Interface swaps in a minibinder against F-box/LRR-repeat protein 15

The binder covered a surface of strands and adjoining loops on F-box/LRR-repeat protein 15 from Panagrolaimomorpha, where hydrophobic side chains lay beside polar and acidic ones. The 85-residue minibinder met this surface with its second and third helices and the loop between them. All structures were computed, and each effect came from comparing modelled interfaces rather than from measurement.

Target sequence, possibly one domain of the protein: MIHSACASRNHSTVSAPELLARIGCEDFKVIDLSELNLYNLPDVILDKSDKIEHLILDENNLTEEFLEDACFPNLKSLSLNSNNIKNIRVLLQFISWKCPKLEFLSLIGNSGWPHPILCNNAKLYQNCVKTVCKFLPKLHFVDSIPTPNFQNSSCHLSECRIA

Starting binder sequence: MTEEEKKESKEFIAQYKEAIKELEELLAAADDDTDEDDIELLKRVKDHAEKLLKALQDGLYFPVIAADADLFLRIIYKIINAIRQ

Modelled complex:
Amino acid sequence: MIHSACASRNHSTVSAPELLARIGCEDFKVIDLSELNLYNLPDVILDKSDKIEHLILDENNLTEEFLEDACFPNLKSLSLNSNNIKNIRVLLQFISWKCPKLEFLSLIGNSGWPHPILCNNAKLYQNCVKTVCKFLPKLHFVDSIPTPNFQNSSCHLSECRIA
Amino acid sequence: MTEEEKKESKEFIAQYKEAIKELEELLAAADDDTDEDDIELLKRVKDHAEKLLKALQDGLYFPVIAADADLFLRIIYKIINAIRQ
Repeated sequence: MIHSACASRNHSTVSAPELLARIGCEDFKVIDLSELNLYNLPDVILDKSDKIEHLILDENNLTEEFLEDACFPNLKSLSLNSNNIKNIRVLLQFISWKCPKLEFLSLIGNSGWPHPILCNNAKLYQNCVKTVCKFLPKLHFVDSIPTPNFQNSSCHLSECRIA
Repeated sequence: MTEEEKKESKEFIAQYKEAIKELEELLAAADDDTDEDDIELLKRVKDHAEKLLKALQDGLYFPVIAADADLFLRIIYKIINAIRQ
């Protein structure tokens, strides 16, 4: 191997035809870039970031820094299942600055996220969810499950049940 | 939701009901010889599947919930198949 930088460049690129096939929508509201071997966001996504409301990035190789040079002012939902997120607090710092309207976050299958299918420690998971909700007070769903923020903000009835 | 999204949601709901039934069957078949770690895993998986089923039935944020539903369904059946061998 010449060295890791060269290998990383070979892994980072997605072909233009594959990318165009995924993006074919003119309004860019819902973008699904799952299973594209991504290590960073393609430039076309960064260029249209203000239009994107729902972004699916599942099954890629993204780390927390994928948001470092991006801003998604209208993003409502973000799925990062099966990526390389290891430090959830770093991710939350980026999200709080870069995704101010985020209401849905999914992190299943990241080593930094103790989802119940991977970790037999329900207390740890609940504490991680509490931390996420504290950093992101608008977040209504984590891993497709309603958070306390959703129950408090979306229901005004005292008898409201969990959705 | 579009008509295609409604159809996809109904398909996931049916698949989740079947997956939950299979998880229940594995739990019901458990005896003193069954690995306790497997029993706990099945219970955790079933609990999350039931919550995701409820999210599918509510229909909010469908494009992202559909992605989660697809991924988690694959995980459920990988676990079921591993335990059945």

Each mutant was made from, and compared with, the best design so far, called the parent sequence. The first, L60H, replaced a binder loop leucine that rested against target F141 and F150. The predicted outcome was a gain of affinity, and the swap was kept. Histidine touched the same two rings, while binder V64 gained target S79 and binder I65 gained target F141. A flat side chain may have suited this aromatic patch better.

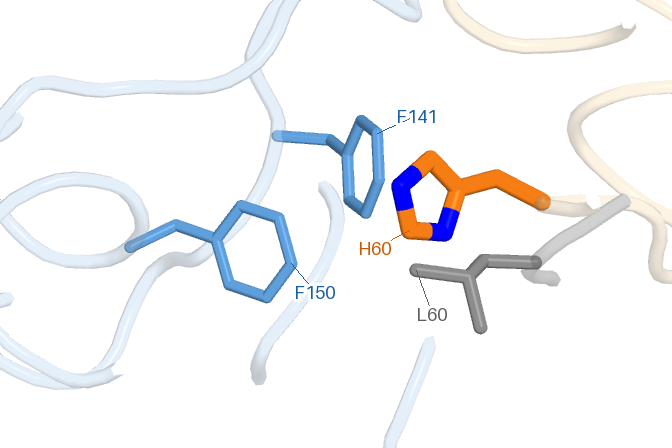
L60H beside target F141 and F150, with the old side chain gray, the new one orange and target residues blue. Each close-up shows one of several predicted models, with close polar atoms joined by dashes; the text follows the consensus of the predictions, so the two can differ.

Y61I+I65Q changed a loop tyrosine with no stable target contact and a helix 3 isoleucine lying on target F104 and F141. This variant was predicted to lose affinity and was dropped. I61 also found no partner, and Q65 retained only F104, although binder L52 reached target I145. A polar amide may have fitted the aromatic surface poorly, but neither swap was tested alone.

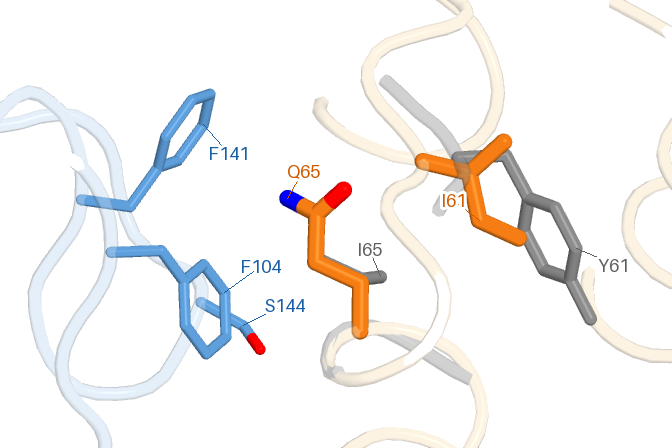
Y61I+I65Q with target F104, F141 and S144.

P63S replaced the proline at the start of helix 3, which touched target V30. Against the parent sequence, it bound worse in the model and was discarded. Serine made no lasting contact. Binder F62 lost target F141 and binder V64 lost target S79, while binder Y61 gained F141, suggesting that proline had helped position the whole segment.

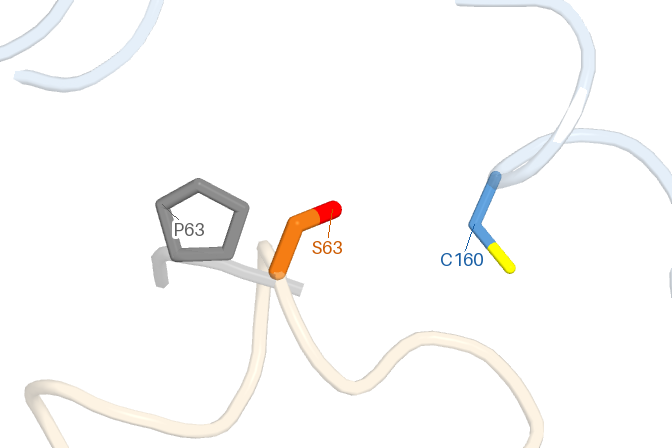
P63S with target C160, the old binder superimposed on the new pose.

E40S+F62N altered a helix 2 glutamate without a regular partner and a loop phenylalanine that contacted target F104 and F141. Predicted binding improved, and this mutant became the parent sequence. S40 formed a hydrogen bond to target N120, and N62 kept only the F104 contact. The added bond offered a plausible explanation, although the two contributions could not be separated.

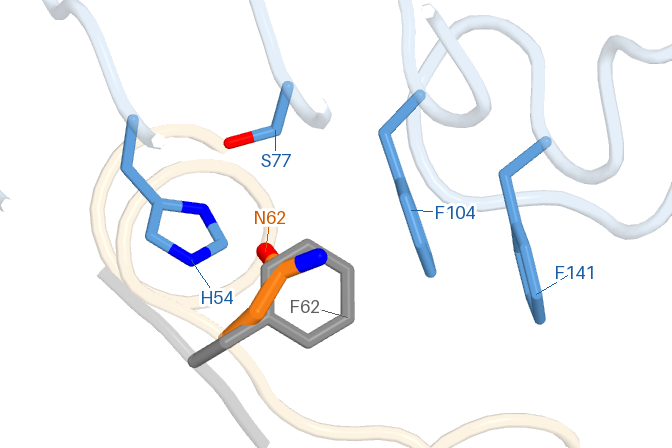
F62N with target H54, S77, F104 and F141.

R44Y removed a helix 2 arginine that lay against target P116 and N120, hydrogen bonding to N120 and to the P116 backbone. With this swap, the binder was expected to bind less avidly, so arginine stayed. Tyrosine touched target P116 and A122, and binder A55 met target F141, but both hydrogen bonds disappeared. The rigid ring probably could not reproduce the reach of arginine's donor groups.

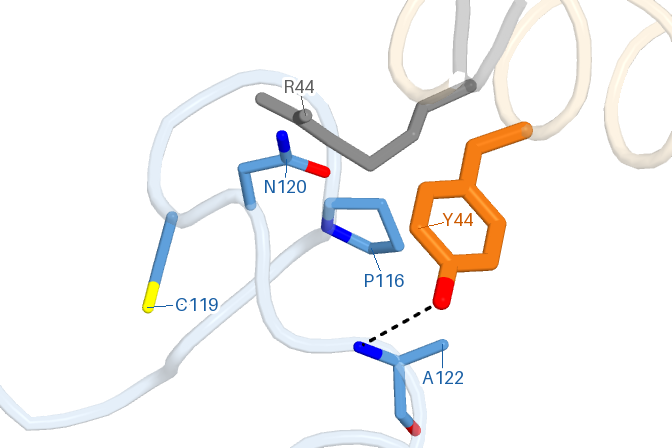
R44Y with target P116, C119, N120 and A122.

R44L+D68H changed the same arginine and a helix 3 aspartate that hydrogen bonded to target N81, S106 and S144 despite lying near the like-charged target D58. The prediction was a large loss of affinity, and the pair was rejected. L44 touched only target A122, and binder L41 gained target I117. H68 kept the S106 bond, bonded to the backbone of target D143 and contacted target I108, D143 and S144. These additions apparently failed to offset the hydrogen bonds lost at the two sites.

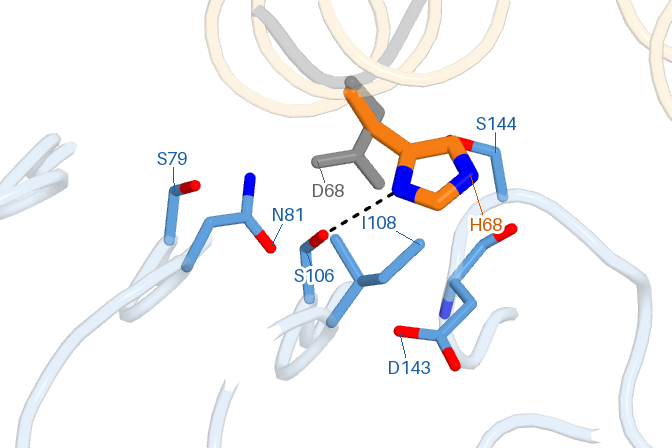
D68H with target S79, N81, S106, I108, D143 and S144.

A55I enlarged a helix 2 alanine that only grazed target F141, S144 and P146. The variant roughly kept its predicted affinity and was not adopted. Isoleucine settled against F141 and P146, while binder R44 lost its bond to target N120. Extra hydrophobic bulk seemed to fit here without bringing a net benefit.

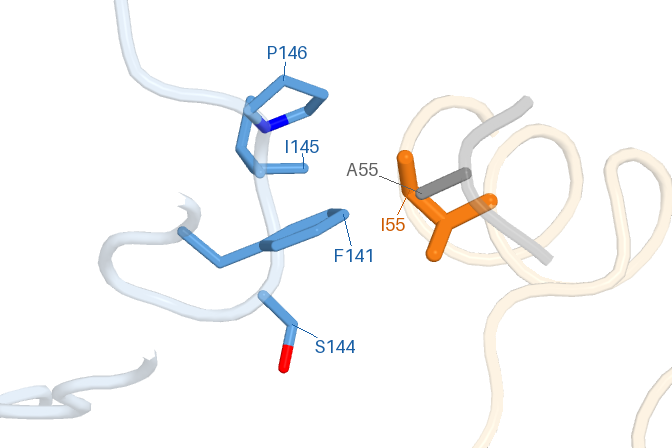
A55I with target F141, S144, I145 and P146.

I75V shortened a helix 3 side chain resting on target I117. In the model it bound about as well as the parent sequence, which was retained. Valine scarcely reached I117, and the bond from binder R44 to target N120 was again absent, suggesting that neither interaction was essential.

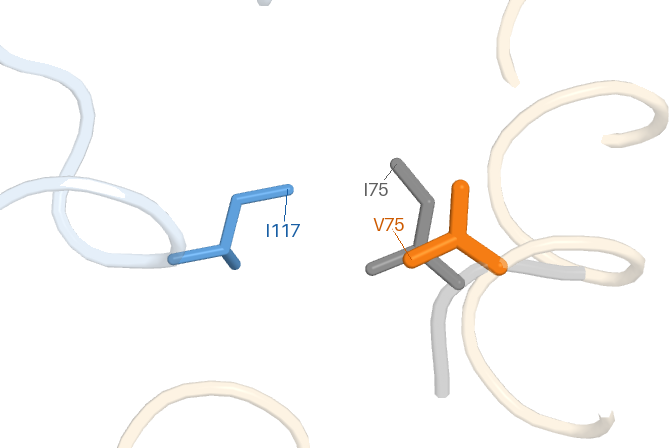
I75V with target I117.

P63G removed the proline that now contacted target V30 and H54. Computed binding deteriorated sharply, and proline was kept. Glycine merely brushed target I56, although binder V64 picked up H54. As with serine, the likely cost was the loss of both the ring's packing surface and its restraint on the backbone.

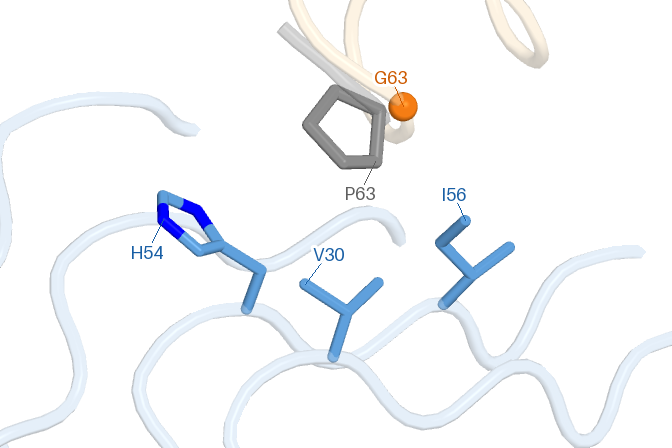
P63G with target V30, H54 and I56.

H60M replaced the loop histidine, which at this stage touched only target F141. With methionine, the binder was expected to hold the target less avidly, and the swap was set aside. M60 still touched F141, so the contacts did not explain the difference. Like the original leucine, however, methionine lacked a ring.

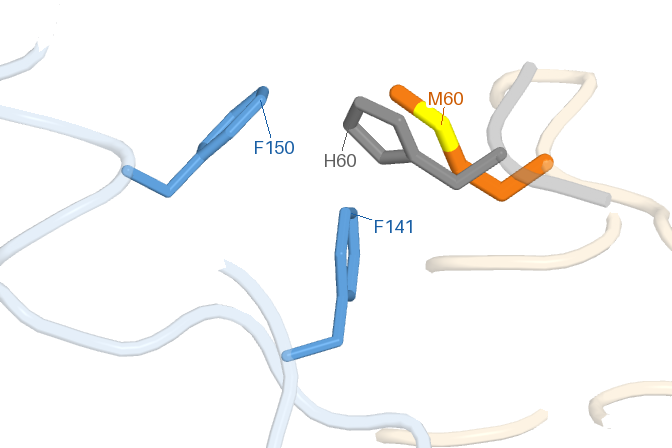
H60M with target F141 and F150.

R44K+F72D exchanged the arginine bonded to target P116 and N120, together with a helix 3 phenylalanine lying on target I117. A large loss of affinity was predicted, and neither swap was kept. K44 and D72 made only marginal contact, binder S40 lost its N120 bond, and binder I75 left I117. Lysine's charge may have been no substitute for arginine's geometry, and a carboxylate probably suited the hydrophobic I117 poorly, but the share of each remained unknown.

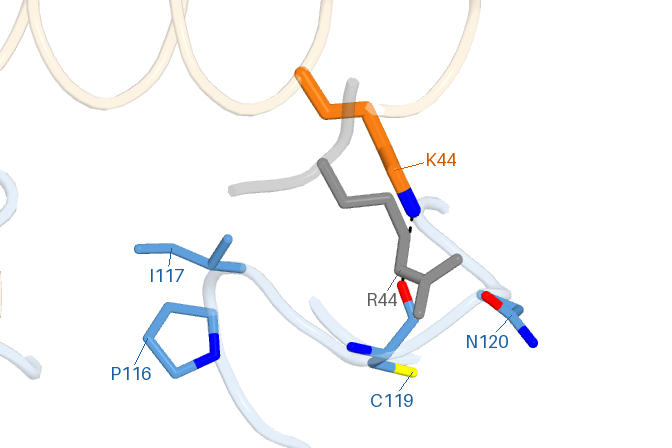
R44K with target P116, I117, C119 and N120.

N62Y replaced the loop asparagine that leaned on target F104. The variant lost affinity in the prediction and went no further. Tyrosine gave up F104 and formed a hydrogen bond to target E103. Since phenylalanine had also been present in a lower-ranked design, this position may have favored a smaller side chain.

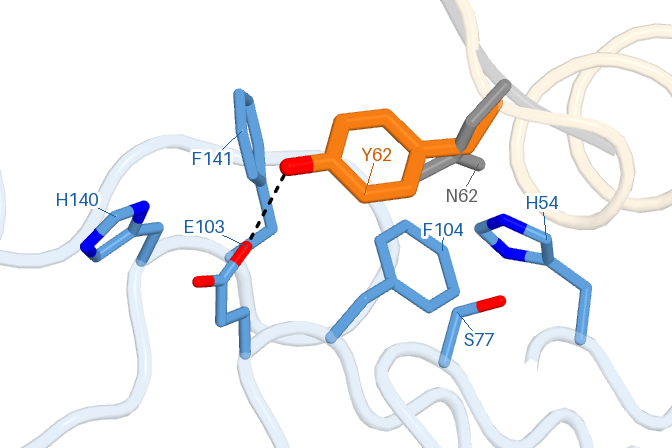
N62Y with target H54, S77, E103, F104, H140 and F141.

H60Y substituted the histidine next to target F141. Modelled binding was about equal to that of the parent sequence, so histidine remained. Tyrosine contacted both F141 and target F150. Leucine had reached both as well, so a flat ring with a polar group appeared to matter more than touching F150.

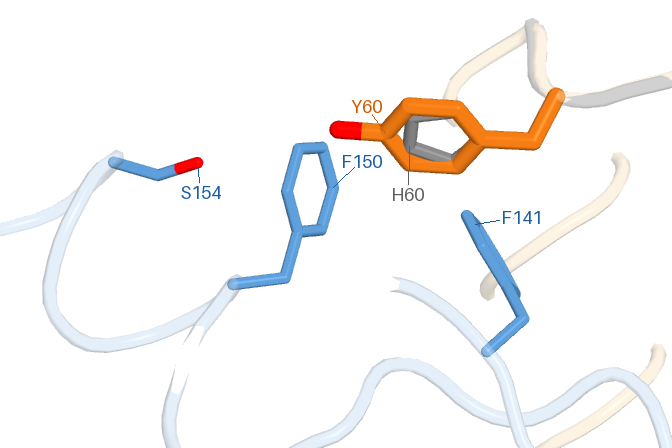
H60Y with target F141, F150 and S154.

A55T changed the alanine that sat at the edge of contact with target F141, S144 and P146. Predicted binding improved, and the swap entered the parent sequence. Threonine lay against F141 and hydrogen bonded to the S144 backbone. Because isoleucine had added packing without a gain, the hydroxyl was the likely source of the advantage.

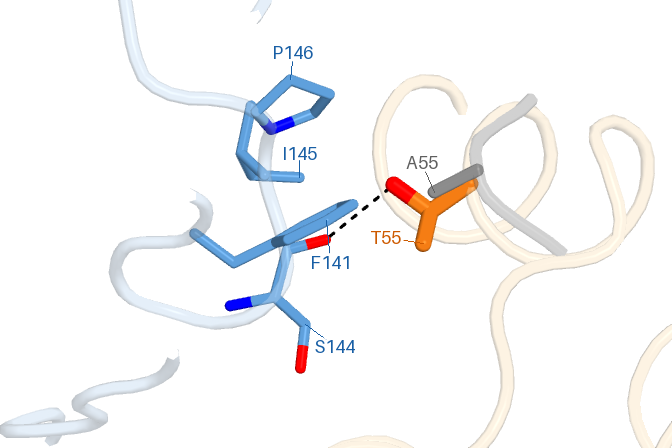
A55T with target F141, S144, I145 and P146.

V45A+H48T shrank two helix 2 residues, a valine touching target I117 and a histidine touching target H115 and I145. With this pair, the binder was expected to bind more avidly, and both swaps were carried forward. A45 largely withdrew from I117, while T48 contacted H115 and I117. Binder D68, L71 and F72 all gained target I108, and D68 no longer lay close to target D58. The smaller residues may together have let helix 3 seat more snugly, with less charge repulsion.

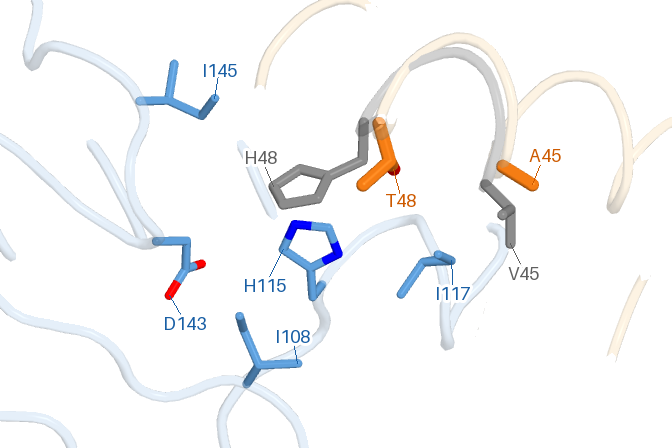
V45A+H48T with target I108, H115, I117, D143 and I145.

The best design overall carried E40S+V45A+H48T+A55T+L60H+F62N. It ranked far above the start in predicted binding, and its interface was modelled with confidence.

Final binder sequence: MTEEEKKESKEFIAQYKEAIKELEELLAAADDDTDEDDISLLKRAKDTAEKLLKTLQDGHYNPVIAADADLFLRIIYKIINAIRQ

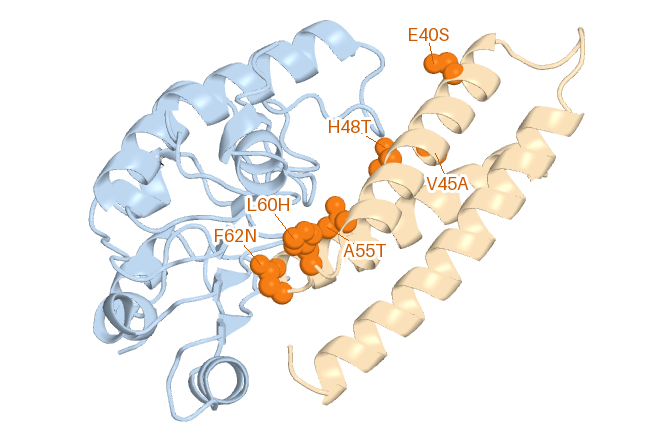
The final complex, with the target pale blue, the binder pale orange and side chains that differ from the start shown as orange spheres.

Overall, the predictions favored a largely hydrophobic face on binder helix 3 around a polar center. Binder P63, V64, I65 and A67 covered the target strands, and binder L71, F72 and I75 covered the patch around target I108 and I117, with valine tolerated at position 75. Binder D68 hydrogen bonded to target N81, S106 and S144, and binder R74, which was never varied, formed a salt bridge with target E59. On helix 2 and the following loop, the models preferred arginine at 44, threonine at 55 and histidine or tyrosine at 60. They also favored the smaller side chains of S40 with N62 and of A45 with T48, each introduced as a pair.

The predictions argued against replacing binder P63 or R44, against leucine or methionine at 60, and against tyrosine at 62. On the less direct evidence of double mutants, they also disfavored histidine at 68, glutamine at 65 and a negative charge at 72.